# Nanobody variants against the F-box protein At1g48060

The target is the F-box protein At1g48060 from Arabidopsis thaliana.

Target sequence: MKPQEEEEKNENMARKRSKSSSSLSIPLDIATDIFLRLPAKSVVRFSCVAKHWSSITTAPYFTNSFETRPNLLFFFKEADRFFVVTVPKPNRRPNESVSHTSSQILDSYQTPYPKHSCFTIKTESVHGLICFQRGTKPIVWNPTMRKFKPLRKPDKSWESLTVFLGYDPLERTHKVVAMPCDKASDECRILTLGSADQESWRTVKTNYKHHPSRGNRKNNYGPCRCINGVLYYLAEIDRHRLIGKFAFLGHSNVKNSLPMWVLEGEKKGEWSTYNFLPLSHYDRRLEFHFKLIGITNDGELIYVPNTVFKTFEVIYIDPIRKTFSLVKYEGVADKGFRQRNGLGEDKPLRGIQYSPNHVETLLSL

Starting nanobody, numbered sequentially along the chain: DVQLVESGGGLVQPGGSLRLSCVASGATFDWLLMGWVRQAPGKGLEWVSVISQWGEHGYADSVKGRFAISRDNAKNTLYLQMNRLKPEDTAVYYCAAQMEINWDNEWTFDYAGQGTQVTVSS

Computed backbone of the complex, before any changes:
Amino acid sequence: MKPQEEEEKNENMARKRSKSSSSLSIPLDIATDIFLRLPAKSVVRFSCVAKHWSSITTAPYFTNSFETRPNLLFFFKEADRFFVVTVPKPNRRPNESVSHTSSQILDSYQTPYPKHSCFTIKTESVHGLICFQRGTKPIVWNPTMRKFKPLRKPDKSWESLTVFLGYDPLERTHKVVAMPCDKASDECRILTLGSADQESWRTVKTNYKHHPSRGNRKNNYGPCRCINGVLYYLAEIDRHRLIGKFAFLGHSNVKNSLPMWVLEGEKKGEWSTYNFLPLSHYDRRLEFHFKLIGITNDGELIYVPNTVFKTFEVIYIDPIRKTFSLVKYEGVADKGFRQRNGLGEDKPLRGIQYSPNHVETLLSL
Amino acid sequence: DVQLVESGGGLVQPGGSLRLSCVASGATFDWLLMGWVRQAPGKGLEWVSVISQWGEHGYADSVKGRFAISRDNAKNTLYLQMNRLKPEDTAVYYCAAQMEINWDNEWTFDYAGQGTQVTVSS
């Protein structure tokens, strides 16, 4: 409610200044500050209205300064359409240990489905981008700007690869890293996104021959995170595992515990192990309907439904503060959503995928 | 360790009605997506109906308007009311649990019962 009113007010003010006089237009730094406070969809809308607004919102200073709160990205397929929904993380209620609330989705849209893409093999969301693979060809996706960008193959001779996505905070650029995954190598390919003239793969030597750990049925990939410009991932070197500097979630463990390894302090290099209660501790019935998909940047466990019919609920658990939140999200999967989008009402949504910790980015692919 | 037991099948004339029941044991019934599938003689499994833990439901086009699915979570029981039955409804009806639709638009389920025979003939 309040963000919608703020958005509408800011839109009206910008239009009024655009209509008045160019000699008395809003100074660039003030206009920039106004736009930086808007939701991404409003910034995109303003960029379509006037060219000088587009020049503000596409400038490197603006795109590097644009900040949004992390959200849960939820997407699914129907026919040859790809549906994308962004839902907000709930506000914390520090004086409640258990809460049941409702919230509205932030945005939803549909787009043509990229043919032959494998959406079950994807990176985590890194500064608002996600990378998929189509065979050995990476495809970068900006859900905010609704754009897919296929990249050239990193190497024509590779039969299989693993793709990672990182963000270099000094250069303020995304980097796509590709490694062969069927044998150890001391080379990888790196491509910097957003290069104005050319985007090409460069070869970088590593200190050791290694390959990324293969996922199994319990893990899609070995865990991967980009923290402050450093890409952390599991790898194998001479049958030894290399565990990076980030948190792990336990997979397929004993159902009475959920281990998590957390890196304590970057310089210390120390790992702490936390054992958290499984979902069945809170309500035994929930473990049949919900699955753990990750951790928020605030340290909350995120559980999503296995299927979504007309009701969409997400569970957030803070294992430190021992809080439990169930949030029902309105405006998705229900009768109204289905009618507006030409979806049938007799079946659950198909092929649901989730990306926690998604931030909006205005980066032009 | 979820067990599902169907009952209520039988022989009925065209235009008649039957009510199938499915009693679940060994699991927390109230959080399962439940449904009915059927197998006609010489054919594969066909999805009939689905109901969520909140009572949201859907039907195959071939039965919509004639069949009604419901659940009683207090009794761990799923029902299928079948009205205006046709010879084409003749099949073994199975109660299924943990139903979902995959990327290939195929129904899958983790549990199913032994089935109950429904025969519609004059």

All structures and binding effects described here are computed predictions, and none has been measured.

## Step 1: Q53T

Q53T, in the binder's CDR2, gives a far poorer predicted binder. Q53 lies against target H289 and hydrogen-bonds to it, whereas the threonine variant has no reliable modelled placement. The shorter, branched side chain may fail to preserve that contact. The starting design remains the parent sequence.

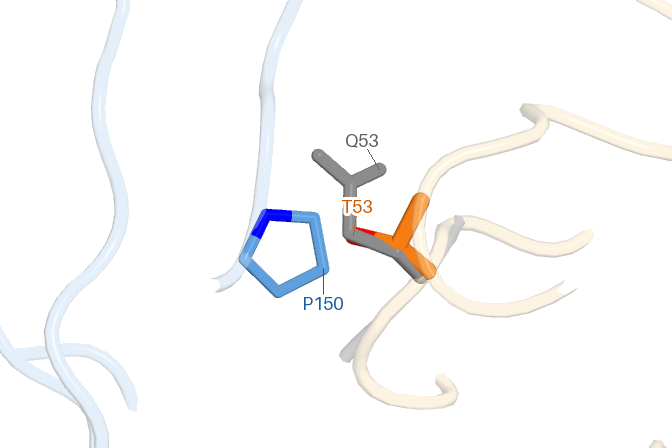
Q53T with target P150, the old binder overlaid on the new pose, showing the old side chain in gray, the new in orange and the target residue in blue. Each close-up shows one of several predicted models, with close polar atoms joined by dashes; the text counts only contacts that most of the models share.

## Step 2: W54R

The neighboring change W54R is computed to be favorable. The tryptophan rests against target H289 and T311, while arginine forms a salt bridge with E313 on a target strand. Pairing with this acidic residue appears to be worth more than the aromatic packing. W54R enters the parent sequence.

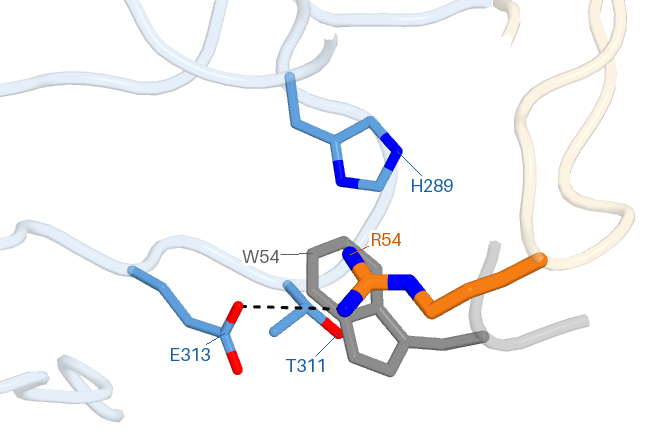
W54R with target H289, T311 and E313.

## Step 3: W107Y

In CDR3, W107Y is predicted to be very harmful. W107 sits against P348 in a target loop, and with tyrosine the complex cannot be modelled with confidence. Proline packs well against aromatic faces, and the smaller ring may cover it too poorly. Tryptophan stays.

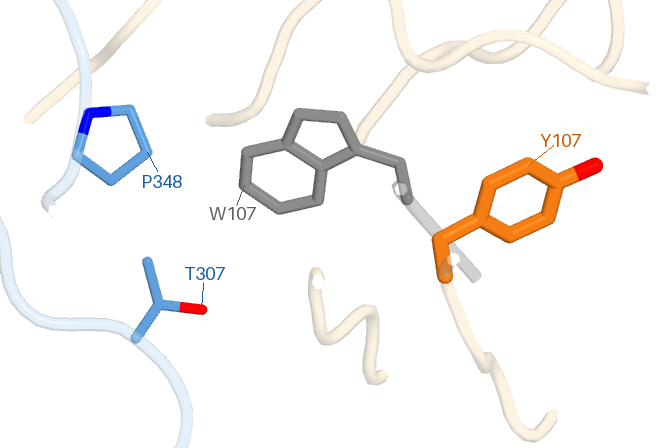
W107Y with target T307 and P348.

## Step 4: A27R

A27R, in CDR1, makes a poorer predicted binder. Alanine has no persistent target contact, but arginine brings a positive charge close to target R284. Repulsion is a plausible cause, although the binder also loses a salt bridge from its D61 to target K347. The change is dropped.

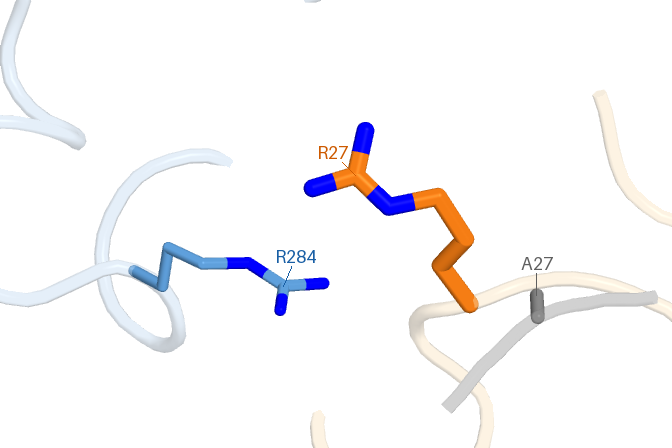
A27R with target R284.

## Step 5: A27F

At the same position, A27F is predicted to be slightly helpful. Neither side chain holds a steady target contact at this stage, so the benefit may be indirect. Binder T28 and D30 now meet the helical target residue R285, D30 through a salt bridge, while binder W31 loses some packing and Q53 no longer rests on target H289. A27F is carried forward.

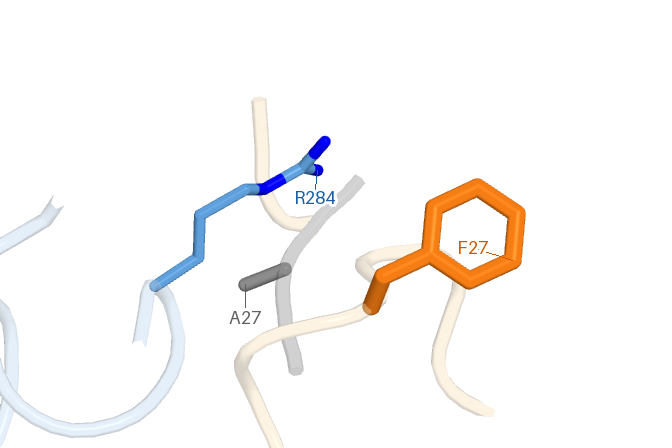
A27F with target R284, the old binder overlaid on the new pose.

## Step 6: M99I

The CDR3 change M99I is computed to be slightly favorable. Methionine only grazes target T307, whereas I99 hydrogen-bonds to it through the binder backbone. The beta-branched side chain may help by holding the loop in a suitable shape. M99I joins the parent sequence.

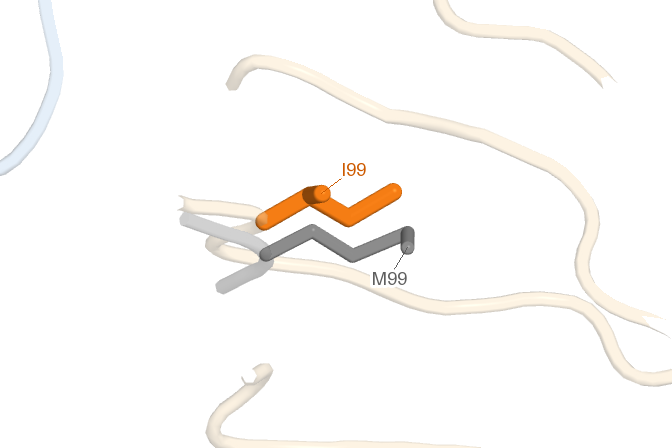
M99I, with no target residue near enough to be drawn.

## Step 7: D104Q

D104Q, further along CDR3, is predicted to be harmless but brings no gain. Aspartate brushes target R350, and glutamine adds only faint contacts with target C118 and R217. With so little engagement, the negative charge seems dispensable. The parent sequence keeps D104.

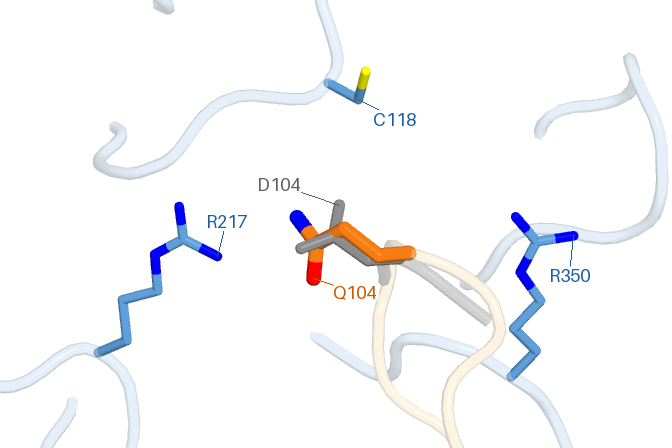
D104Q with target C118, R217 and R350.

## Step 8: E56L

With E56L in CDR2, the nanobody is a much poorer predicted binder. E56 lies along the target loop residues F309 and K310, and the leucine variant finds no dependable pose. Glutamate probably suits this spot because it offers a carbon chain for packing and a negative tip near the lysine, while leucine offers only packing. E56 is retained.

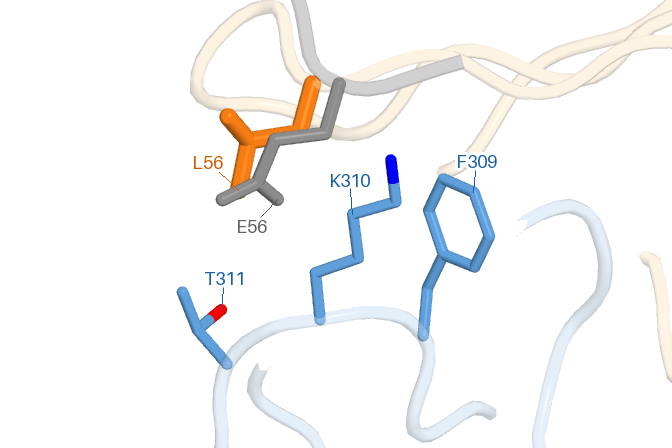
E56L with target F309, K310 and T311.

## Step 9: D104E

D104E yields a slightly better predicted binder. The longer side chain keeps the charge and, like aspartate, only skims target R350. Elsewhere, binder R54 loses its packing against target T311. These contacts do not explain the small gain, but D104E is carried forward.

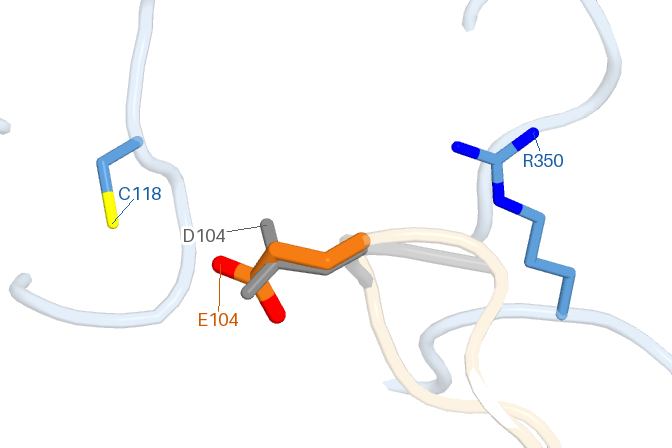
D104E with target C118 and R350.

## Step 10: W31V and L33I

Together, the CDR1 changes W31V and L33I are computed to be strongly unfavorable. W31 spreads across target R285, L286, H289, F290 and L326, while valine reaches only R285 and F288. L33 fits against target F309 and P348, while isoleucine merely grazes T307.

The binder also shifts its pose, and its F27 and L32 come away from target F288. Lost hydrophobic packing is the likely cost, though it cannot be assigned to either change alone. Neither is kept.

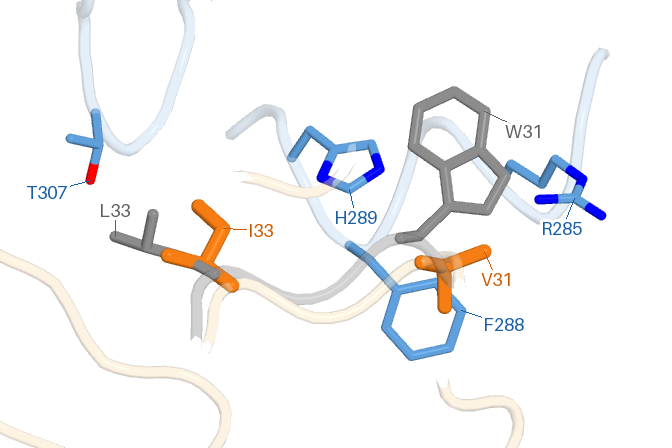
W31V and L33I with target R285, F288, H289 and T307, the old binder overlaid on the new pose.

## Step 11: L33Q and N105K

Pairing L33Q in CDR1 with N105K in CDR3 is predicted to be very harmful. In the parent sequence, L33 contacts target F309 and P348, and N105 lies against target R350. The variant's placement is too uncertain to show new contacts. Glutamine may be too polar for its patch, and lysine may repel R350, but the effects cannot be separated. Both changes are discarded.

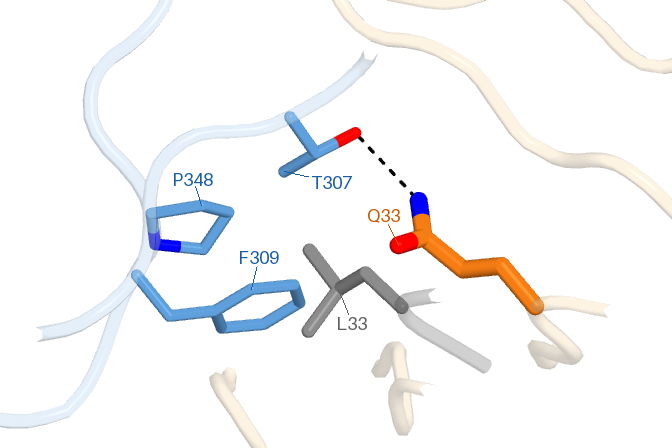
L33Q with target T307, F309 and P348.

## Step 12: H57K, N102T and N105G

H57K in CDR2, combined with N102T and N105G in CDR3, produces a better predicted binder. Position 57 stays in light contact with target F309, E345 and D346, and now also brushes K310. Position 102 still skims target R350 and G351. Glycine gives up most of N105's packing on R350, but the backbone of binder E104 gains a hydrogen bond to that arginine.

Glycine may let the loop settle into this bond, and lysine may complement the acidic target residues E345 and D346. No single change can be credited, and all three enter the parent sequence.

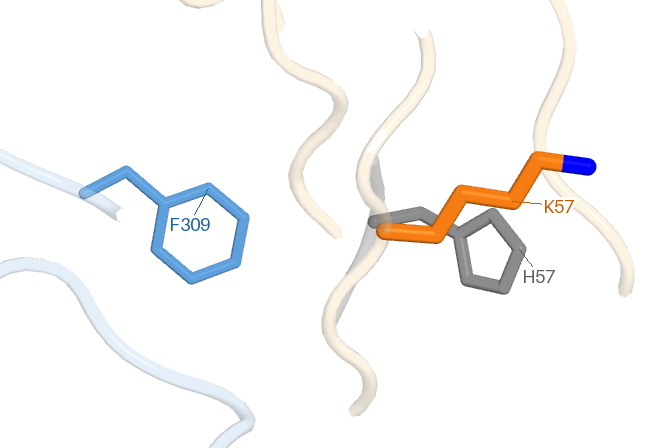
H57K with target F309.

## Step 13: W107D

W107D is computed to be highly unfavorable. Tryptophan covers target K347 and P348, whereas aspartate hardly reaches K347 and forms no salt bridge with it. Binder I99 also loses its backbone bond to target T307. Taken with W107Y, this suggests that the site needs the broad indole surface, which neither a smaller ring nor an opposite charge replaces. W107 stays.

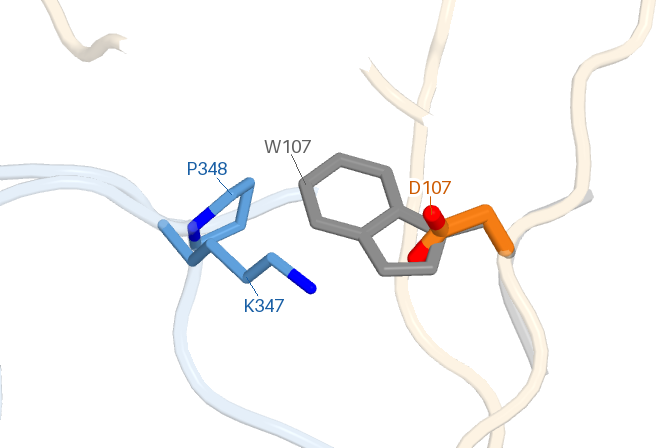
W107D with target K347 and P348.

## Step 14: Q53S and E104D

Q53S with E104D leaves predicted binding about the same. By now Q53 only grazes target T311 and E313, and serine makes no lasting contact. The backbone bond from position 104 to target R350 survives with aspartate.

The contrast with Q53T may arise because Q53 no longer engages target H289, or because serine lacks threonine's branch. The paired changes could also offset each other. The parent sequence is unchanged.

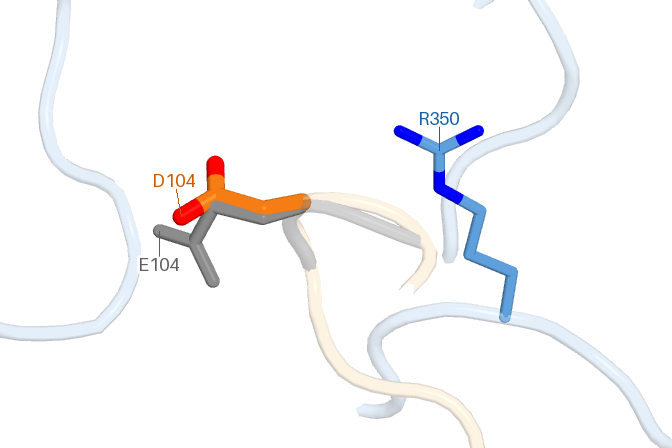
E104D with target R350.

## The resulting design

The best design comes from step 12 and carries A27F, W54R, H57K, M99I, N102T, D104E and N105G. It is a far better predicted binder than the start, and its interface is modelled with confidence.

Final sequence: DVQLVESGGGLVQPGGSLRLSCVASGFTFDWLLMGWVRQAPGKGLEWVSVISQRGEKGYADSVKGRFAISRDNAKNTLYLQMNRLKPEDTAVYYCAAQIEITWEGEWTFDYAGQGTQVTVSS

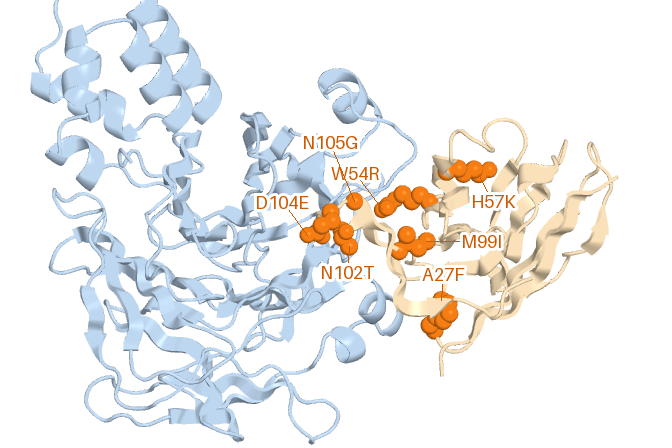
The whole final complex, with the target in pale blue, the binder in pale orange and the side chains that differ from the start as orange spheres.

## What this target wants from a binder

The predictions favor large hydrophobic side chains on two target surfaces. Binder F27, W31, L32 and Y111 cover the largely helical stretch from R285 to F290. Binder L33, W47, I101 and W107 meet the loop around K347 and P348, with L33 also reaching target F309. Nearby, binder W103 lies among target K77, F82, Y113 and F119, although no step tests it.

Around this packing, the models favor complementary charges: arginine at binder position 54 for target E313, and glutamate at 56 beside target K310. Untested salt bridges link binder K64 to target D346, and binder E100 and D110 to the basic target patch at R217 and K218. Binder positions 99 and 104 bond through their backbones, with a slight predicted preference for isoleucine and glutamate, respectively. K57, T102 and G105 are supported only as a set.

The predictions argue against a positive charge at binder position 27 near target R284, leucine at 56, a smaller residue at 107, and threonine at 53 while glutamine there bonds to target H289. They also disfavor the pairs W31V with L33I and L33Q with N105K, so keeping W31 and L33 is the cautious choice.